Side-chain variants of a minibinder against a bacterial PLD phosphodiesterase domain-containing protein

The binder covers a surface made of two loop regions, a stretch of helix and part of a strand, where hydrophobic side chains lie among polar groups and exposed backbone. This surface belongs to a bacterial PLD phosphodiesterase domain-containing protein, and the binder is a helical miniprotein of 88 residues. All structures and binding changes described here are computational predictions, not observations.

Target sequence: MQLISSNKKLARTLSRLIESHAEAKFAVAWASSGNSVFDLIQEHTSRITRAIIGTHFYQTHPDVIDAFQGKENARFVLQPSGVFHPKLYLFTSEDRWEALIGSANLTSGALSTNSEAMLLIGGAGDDSTSVRNEVVSLIDRY

Starting binder sequence: SRARREAREAMAELYKIFSPESVAELKKSADRAIDAGMSPDALQNLILDLIRVTRESMDKGEITPEQLKRVSELQLELYNIYERKKNQ

Backbone model:
Amino acid sequence: MQLISSNKKLARTLSRLIESHAEAKFAVAWASSGNSVFDLIQEHTSRITRAIIGTHFYQTHPDVIDAFQGKENARFVLQPSGVFHPKLYLFTSEDRWEALIGSANLTSGALSTNSEAMLLIGGAGDDSTSVRNEVVSLIDRY
Amino acid sequence: SRARREAREAMAELYKIFSPESVAELKKSADRAIDAGMSPDALQNLILDLIRVTRESMDKGEITPEQLKRVSELQLELYNIYERKKNQ
């Protein structure tokens, strides 16, 4: 369990997670292009099994819409009440899993100028802890 | 039809906010949604097109806060229509 509160460390951690795991799922309020993490996501699109992206306040960049629109593994959340506001990232390999939970959307601001706090957690690949199961279930249910 | 009348009224308002090229794009998207019976998939595409056009205008500094508020109200109306259609 590790607290991540530096933009540079957050970007490096997300990059490591994308590059080192076979499967990725995420649910974010917003996402943007123009950053190295988004570039890596585009390089590894076959690993993305679920991408849930909010649409409120015009914060999600058109490049993200173009990248994910019409894909079966992606959904843009169009809710009329409240704001779709999660920031959940799950990375899974045969032998381990890791998750990031906290304040950071998948945006250039989160990776450069915003004050962010994220918790990195993880476990073994056969781990059936309630936290892992709840994160998997929530992202898949979205 | 009622949907086409409401779309015409919306486009007239959007013409005051966005470029003619952007409104023409949104009109094509709205017409596709109407022709598809306002299906959830077609409504989603219309909503995403409106978001894209709006964000592009914001990035260029070509939309005022008052105009953005008005577009946001239209966006919310579309979200409500989408939710009703998806729940049918």

Target residues are labelled as such throughout, and all others belong to the binder. At the start, binder helix 3 lies across target Tyr58, Pro62, Ile65, Gln69 and Leu78, while helix 4 meets the loop around target Pro80. Each round mutates the best design so far and is compared with it.

Round 1 introduces I47L and E56R, which our model suggests enhance recognition of the target. Both lie in helix 3: Leu47 rests against target Leu78 as isoleucine did, and Arg56, like the glutamate, only grazes target Pro62. Elsewhere, Arg55 gains contact with target Tyr58, Leu48 leaves target Ile65, and Tyr79 loses its hydrogen bond to target Thr55 and its contact with target His56. The charge reversal may suit nearby target Asp66, but neither mutation can be credited alone. Both are carried forward.

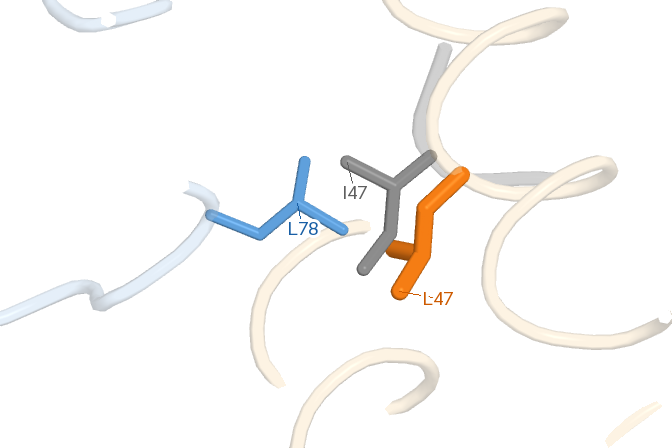
I47L beside target Leu78, with the old side chain in gray, the new one in orange and the target in blue. Here and below, any dashes link polar atoms that lie close in one sampled model; a bond that most other predictions lack is treated as absent in the text.

In round 2, the I51H/M58W variant is predicted to bind more weakly than the best design so far. His51 keeps the isoleucine's contacts with target Thr55 and Tyr58, reaches target Ile65 and hydrogen-bonds to the backbone of target Thr60. Trp58, however, loses the methionine's hold on target Tyr58, which may outweigh those gains. The pair is dropped.

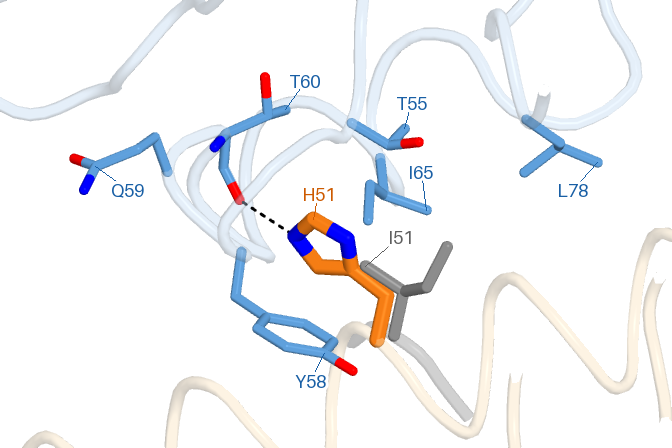
I51H among target Thr55, Tyr58, Thr60 and Ile65.

Round 3 pairs L47F with Y79E, and predicted affinity falls sharply. Phe47 still meets target Leu78, but Glu79 in helix 4 scarcely reaches the loop where tyrosine lay against target Leu78, Gln79 and Pro80. Arg55 also loses its packing against target Tyr58. A short, charged side chain probably covers this loop poorly. Neither mutation is kept.

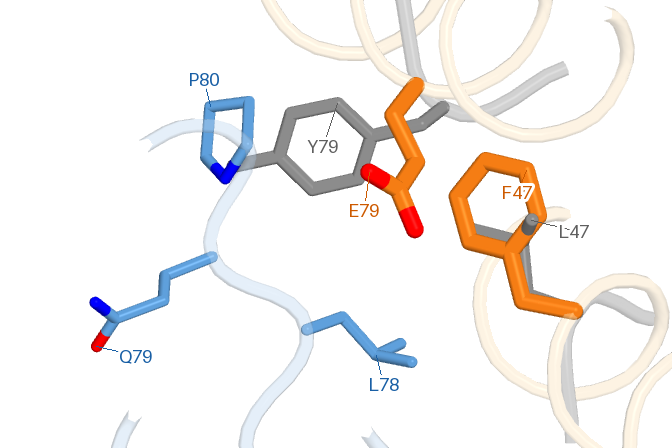
Y79E and L47F with target Leu78, Gln79 and Pro80.

Round 4 places R56V and S72I on the binder, and computed binding goes down. Before and after, position 56 only skims target Pro62 and position 72 only skims target Tyr58. The cost may be indirect, since Arg52 loses its hydrogen bond to target Gln69 and β-branched residues can fit helices awkwardly. Both are set aside.

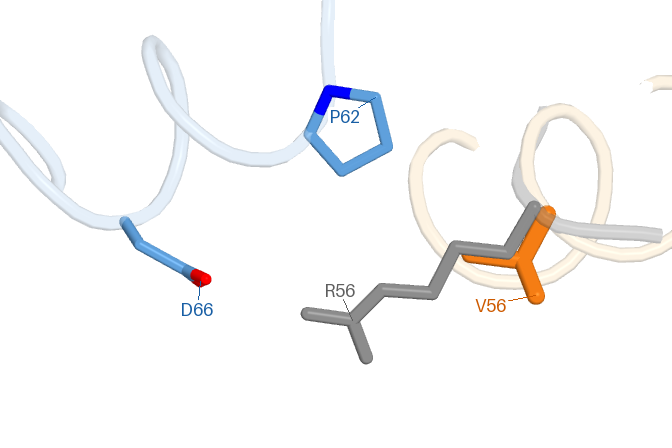
R56V near target Pro62 and Asp66.

Round 5 combines I51L and Y79F, which the model suggests greatly hinder recognition. Leu51 retains contact with target Thr55 and Tyr58, and Phe79 with target Leu78, Gln79 and Pro80. Only the packing of Arg55 against target Tyr58 disappears, so the contacts do not explain a loss this large. The pair is discarded.

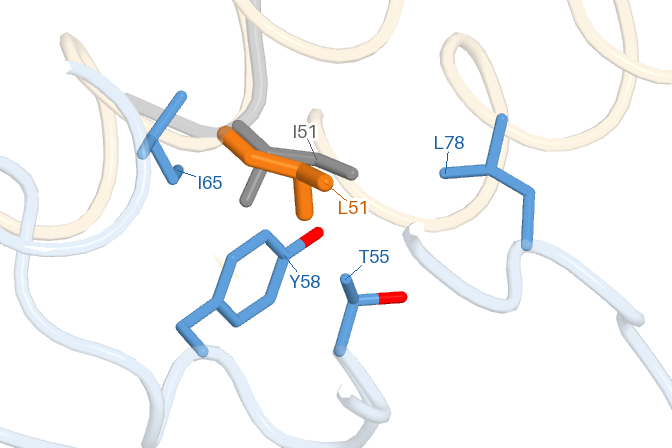
I51L with target Thr55, Tyr58, Ile65 and Leu78.

The L48Y/I51R variant of round 6 is expected to bind far more weakly and is not kept. Leu48 had rested against target Gln69 and Phe76, and Ile51 against target Thr55 and Tyr58, but the variant cannot be placed reliably on the target. Added bulk and charge plausibly disrupt this largely nonpolar patch.

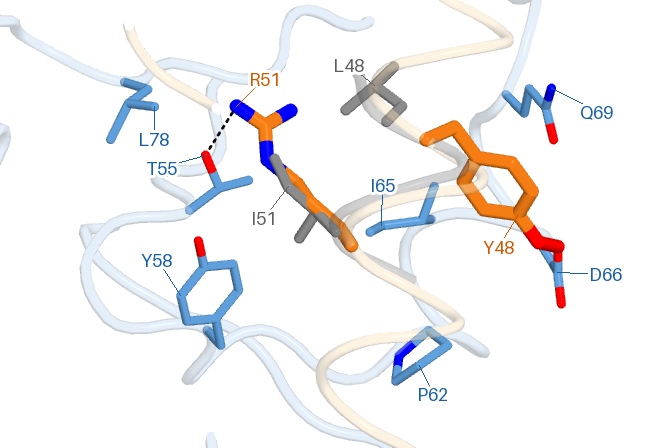
I51R and L48Y with target Thr55, Tyr58, Ile65 and Gln69.

Round 7 tests L48A alone, and predicted affinity drops steeply. No dependable binding arrangement emerges. Alanine suits a helix but is probably too small to fill the space beside target Gln69 and Phe76, which suggests that leucine is an anchor here. Leu48 stays.

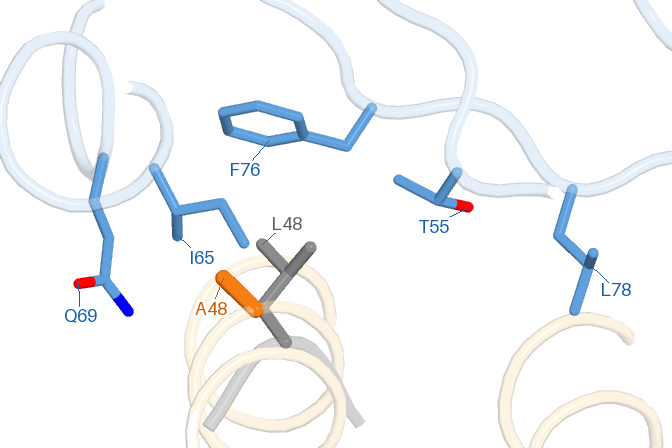
L48A facing target Ile65, Gln69, Phe76 and Leu78.

With N45V and R55P in round 8, modelled binding is far down, and the binder's placement becomes uncertain. Asn45 had hydrogen-bonded to target Gln69, and Arg55 to the backbone of target Tyr58 and Gln59. Neither new side chain can make such bonds, and proline probably also distorts helix 3. Both are dropped.

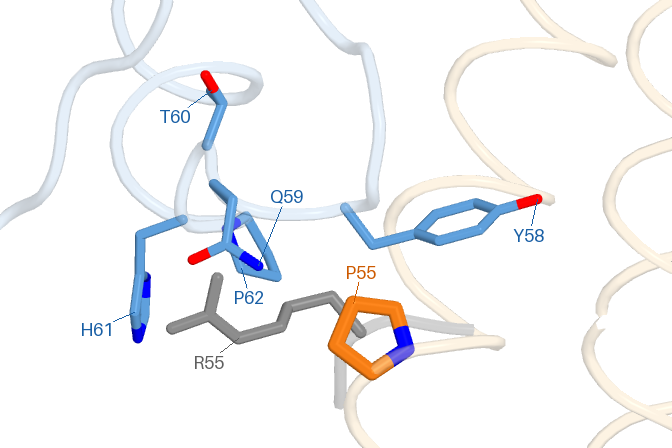
R55P beside the target loop from Tyr58 to Pro62.

Round 9 brings Q44F and R56F, which our model suggests strongly impair recognition. Gln44 had only brushed target Phe76 and Leu78, and Arg56 target Pro62, yet the variant has no well-defined position on the target. Such light contacts explain little, though large rings may fit poorly at these margins. Neither is retained.

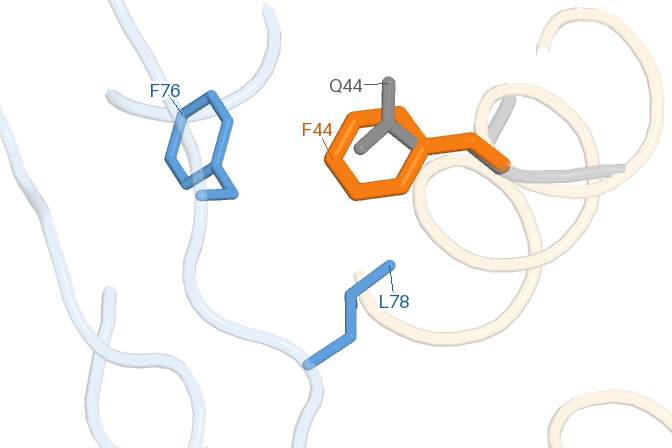
Q44F near target Phe76 and Leu78, with the variant laid onto the earlier design's pose.

In round 10, the R56P/D59L variant is predicted to bind much more weakly. Arg56 and Asp59 had made only glancing contact with target Pro62 and His61, respectively, and no reliable complex is obtained once they are replaced. Proline may bend the helix next to Arg55, although the leucine's share is unknown. The pair is rejected.

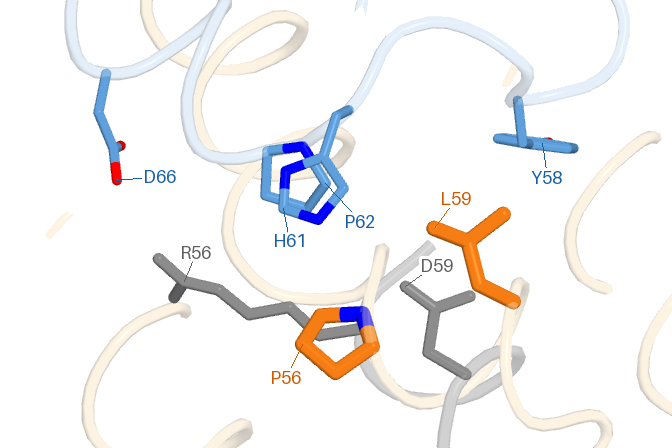
D59L and R56P near target Tyr58, His61, Pro62 and Asp66, overlaid on the earlier design's pose.

Round 11 pairs L47V with Y79L, and predicted affinity is about unchanged. Both new residues still meet target Leu78. Leu79 gives up the tyrosine's contacts with target Gln79 and Pro80, while Glu83 gains contact with that proline, perhaps compensating. An aromatic ring at 79 thus seems dispensable in this pairing, but the variant is not adopted.

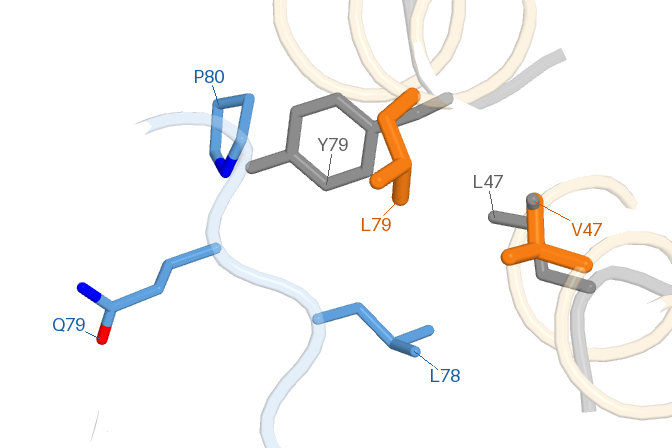
Y79L and L47V with target Leu78, Gln79 and Pro80.

Round 12 puts R52F on the binder, and computed binding falls far below that of the best design so far. Arg52 had lain along target Pro62 and Ile65, forming a salt bridge with target Asp66 and a hydrogen bond with target Gln69. Phenylalanine can supply neither polar interaction, which may be why the variant finds no convincing fit. Arg52 stays.

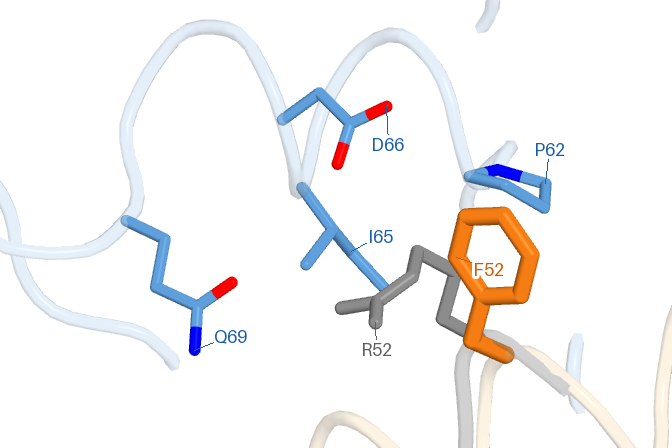
R52F opposite target Pro62, Ile65, Asp66 and Gln69.

For N45S in round 13, the model suggests essentially no effect on recognition. The shorter serine hardly reaches target Gln69, so the asparagine's hydrogen bond to it is lost. That bond seems to add little, perhaps because water can replace it. Asn45 is retained.

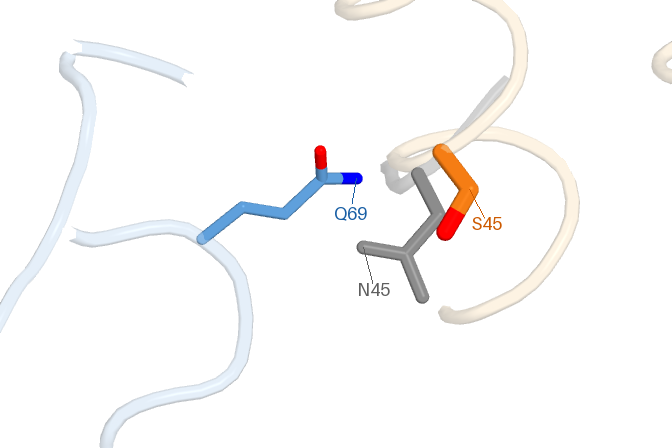
N45S beside target Gln69.

The I51Y variant of round 14 is expected to bind on par with the best design so far. Tyr51 keeps contact with target Thr55 and Tyr58, adds target Thr60 and Ile65, and hydrogen-bonds to the target backbone from Tyr58 to Thr60. However, Leu68 and Gln75 lose their packing against target Tyr58, and an Arg55 backbone bond shifts from target Gln59 to target Thr60. Gains and losses apparently cancel, and Ile51 remains.

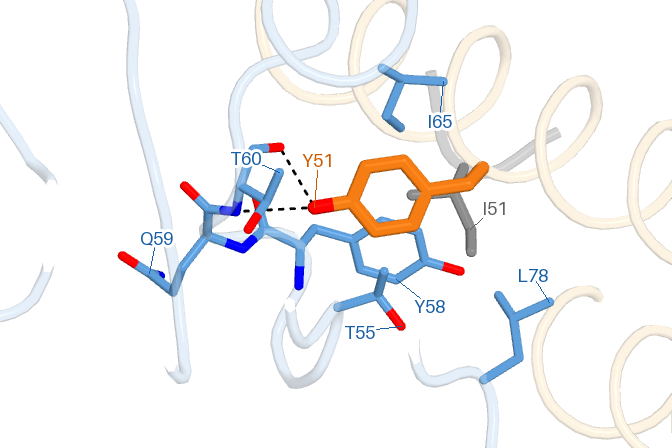
I51Y among target Thr55, Tyr58, Gln59, Thr60 and Ile65.

Round 15 combines R55M and Q75D, and predicted affinity is much lower, with no trustworthy arrangement of the complex. Methionine cannot reproduce the arginine's bonds to the backbone of target Tyr58 and Gln59, and it has no flat group to lay against that loop. Aspartate may be too short to keep the glutamine's hydrogen bond and packing with target Tyr58. Either could be responsible, and both are dropped.

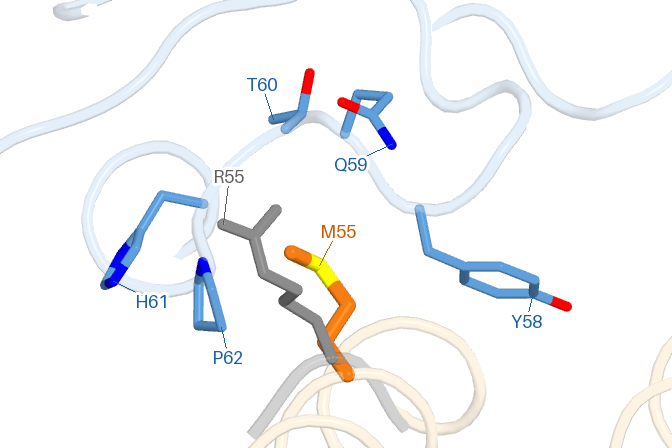
R55M beside target Tyr58, Gln59, Thr60, His61 and Pro62.

With E25I and L76Q in round 16, modelled binding rises greatly. Position 25, in helix 2, has no lasting target contact before or after. Gln76 lies against target Pro80 as leucine did, and Leu48 regains target Ile65. An amide may suit this partly polar loop, or Ile25 may steady the fold, but the contacts do not account for the size of the gain. Both are carried forward.

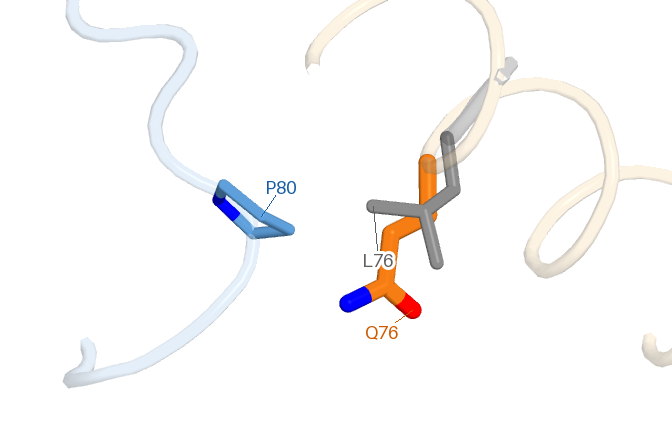
L76Q next to target Pro80.

Round 17 introduces R52A and Y79H, which our model suggests severely hinder recognition. Ala52 keeps only target Pro62, losing target Ile65 and the polar links to target Asp66 and Gln69. His79 preserves the tyrosine's contacts and adds a hydrogen bond to the backbone of target Leu78, while Lys86 approaches the like-charged target Arg75. Given round 12, losing Arg52 is a likely contributor. Neither mutation is kept.

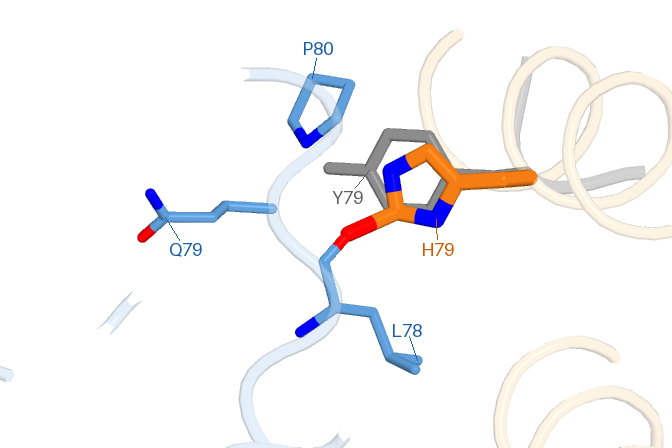
Y79H with target Leu78, Gln79 and Pro80.

In round 18, the Q44W/R52H variant is expected to bind far more weakly, and its position on the target is unresolved. Tryptophan adds bulk where Gln44 now meets target Leu78, and histidine, short and mostly neutral, is unlikely to replace the arginine's salt bridge to target Asp66. The pair is set aside.

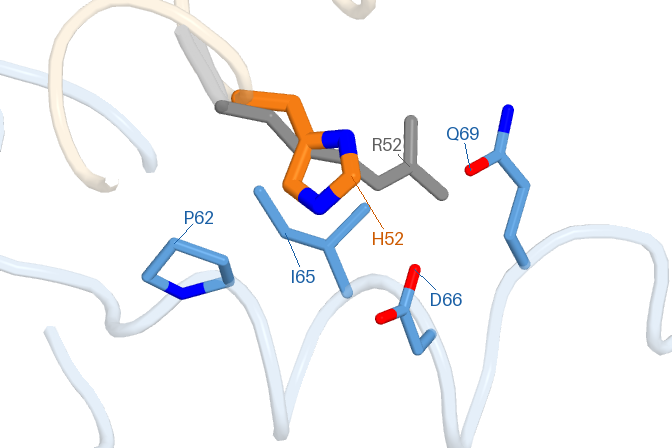
R52H opposite target Pro62, Ile65, Asp66 and Gln69.

Round 19 tests R55F, and predicted affinity rises. The arginine's bonds to the backbone of target Tyr58 and Gln59 give way to a ring lying along target Gln59, Thr60, His61 and Pro62. Leu48 gains contact with target Leu78, Gln75 bonds to that residue's backbone, and the backbone of Ser72 bonds to target Tyr58. Broad, flat packing may serve this loop better than a charged group that must shed water. The mutation is kept.

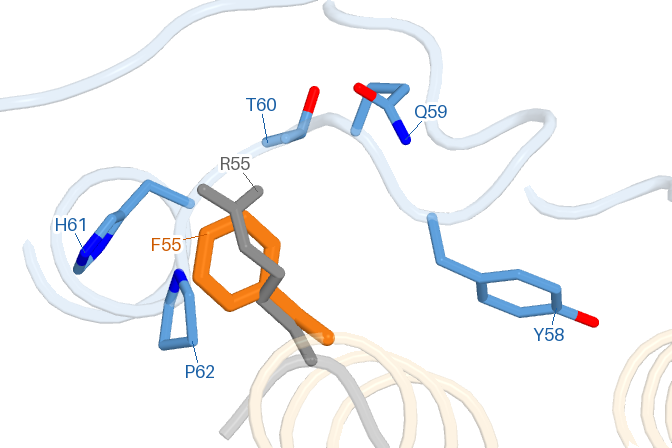
R55F beside the target loop from Tyr58 to Pro62.

The best design overall carries E25I, I47L, R55F, E56R and L76Q. Its interface is modelled with confidence, and it is predicted to bind far better than the start.

Final binder sequence: SRARREAREAMAELYKIFSPESVAILKKSADRAIDAGMSPDALQNLLLDLIRVTFRSMDKGEITPEQLKRVSELQQELYNIYERKKNQ

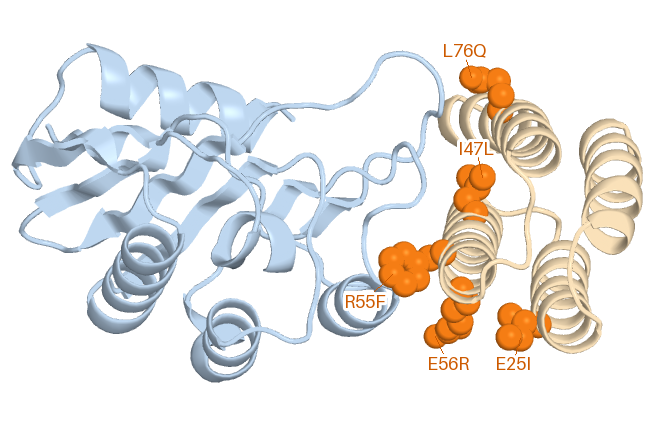
The whole final complex, with the target in pale blue, the binder in pale orange and the side chains that differ from the start as orange spheres.

Against this target, the predictions favor a hydrophobic ridge on helix 3, with Leu48 against target Ile65, Phe76 and Leu78, an aliphatic residue at 47, and isoleucine or tyrosine at 51. Beside it they favor Arg52 for target Asp66 and Gln69, and phenylalanine at 55 for the loop leading to target Pro62. Met58, Leu68 and Gln75 surround target Tyr58. Tyr79 covers the target loop from Leu78 to Pro80, although leucine is tolerated there together with Val47. Gln76, favored together with Ile25, hydrogen-bonds to target Ser81 in the final model. The predictions disfavor shrinking Leu48 or replacing Arg52 and, on the evidence of paired mutations only, proline in helix 3, large aromatics at 44, and charge at 51 or 79. Extra hydrogen bonds do not by themselves ensure better predicted binding.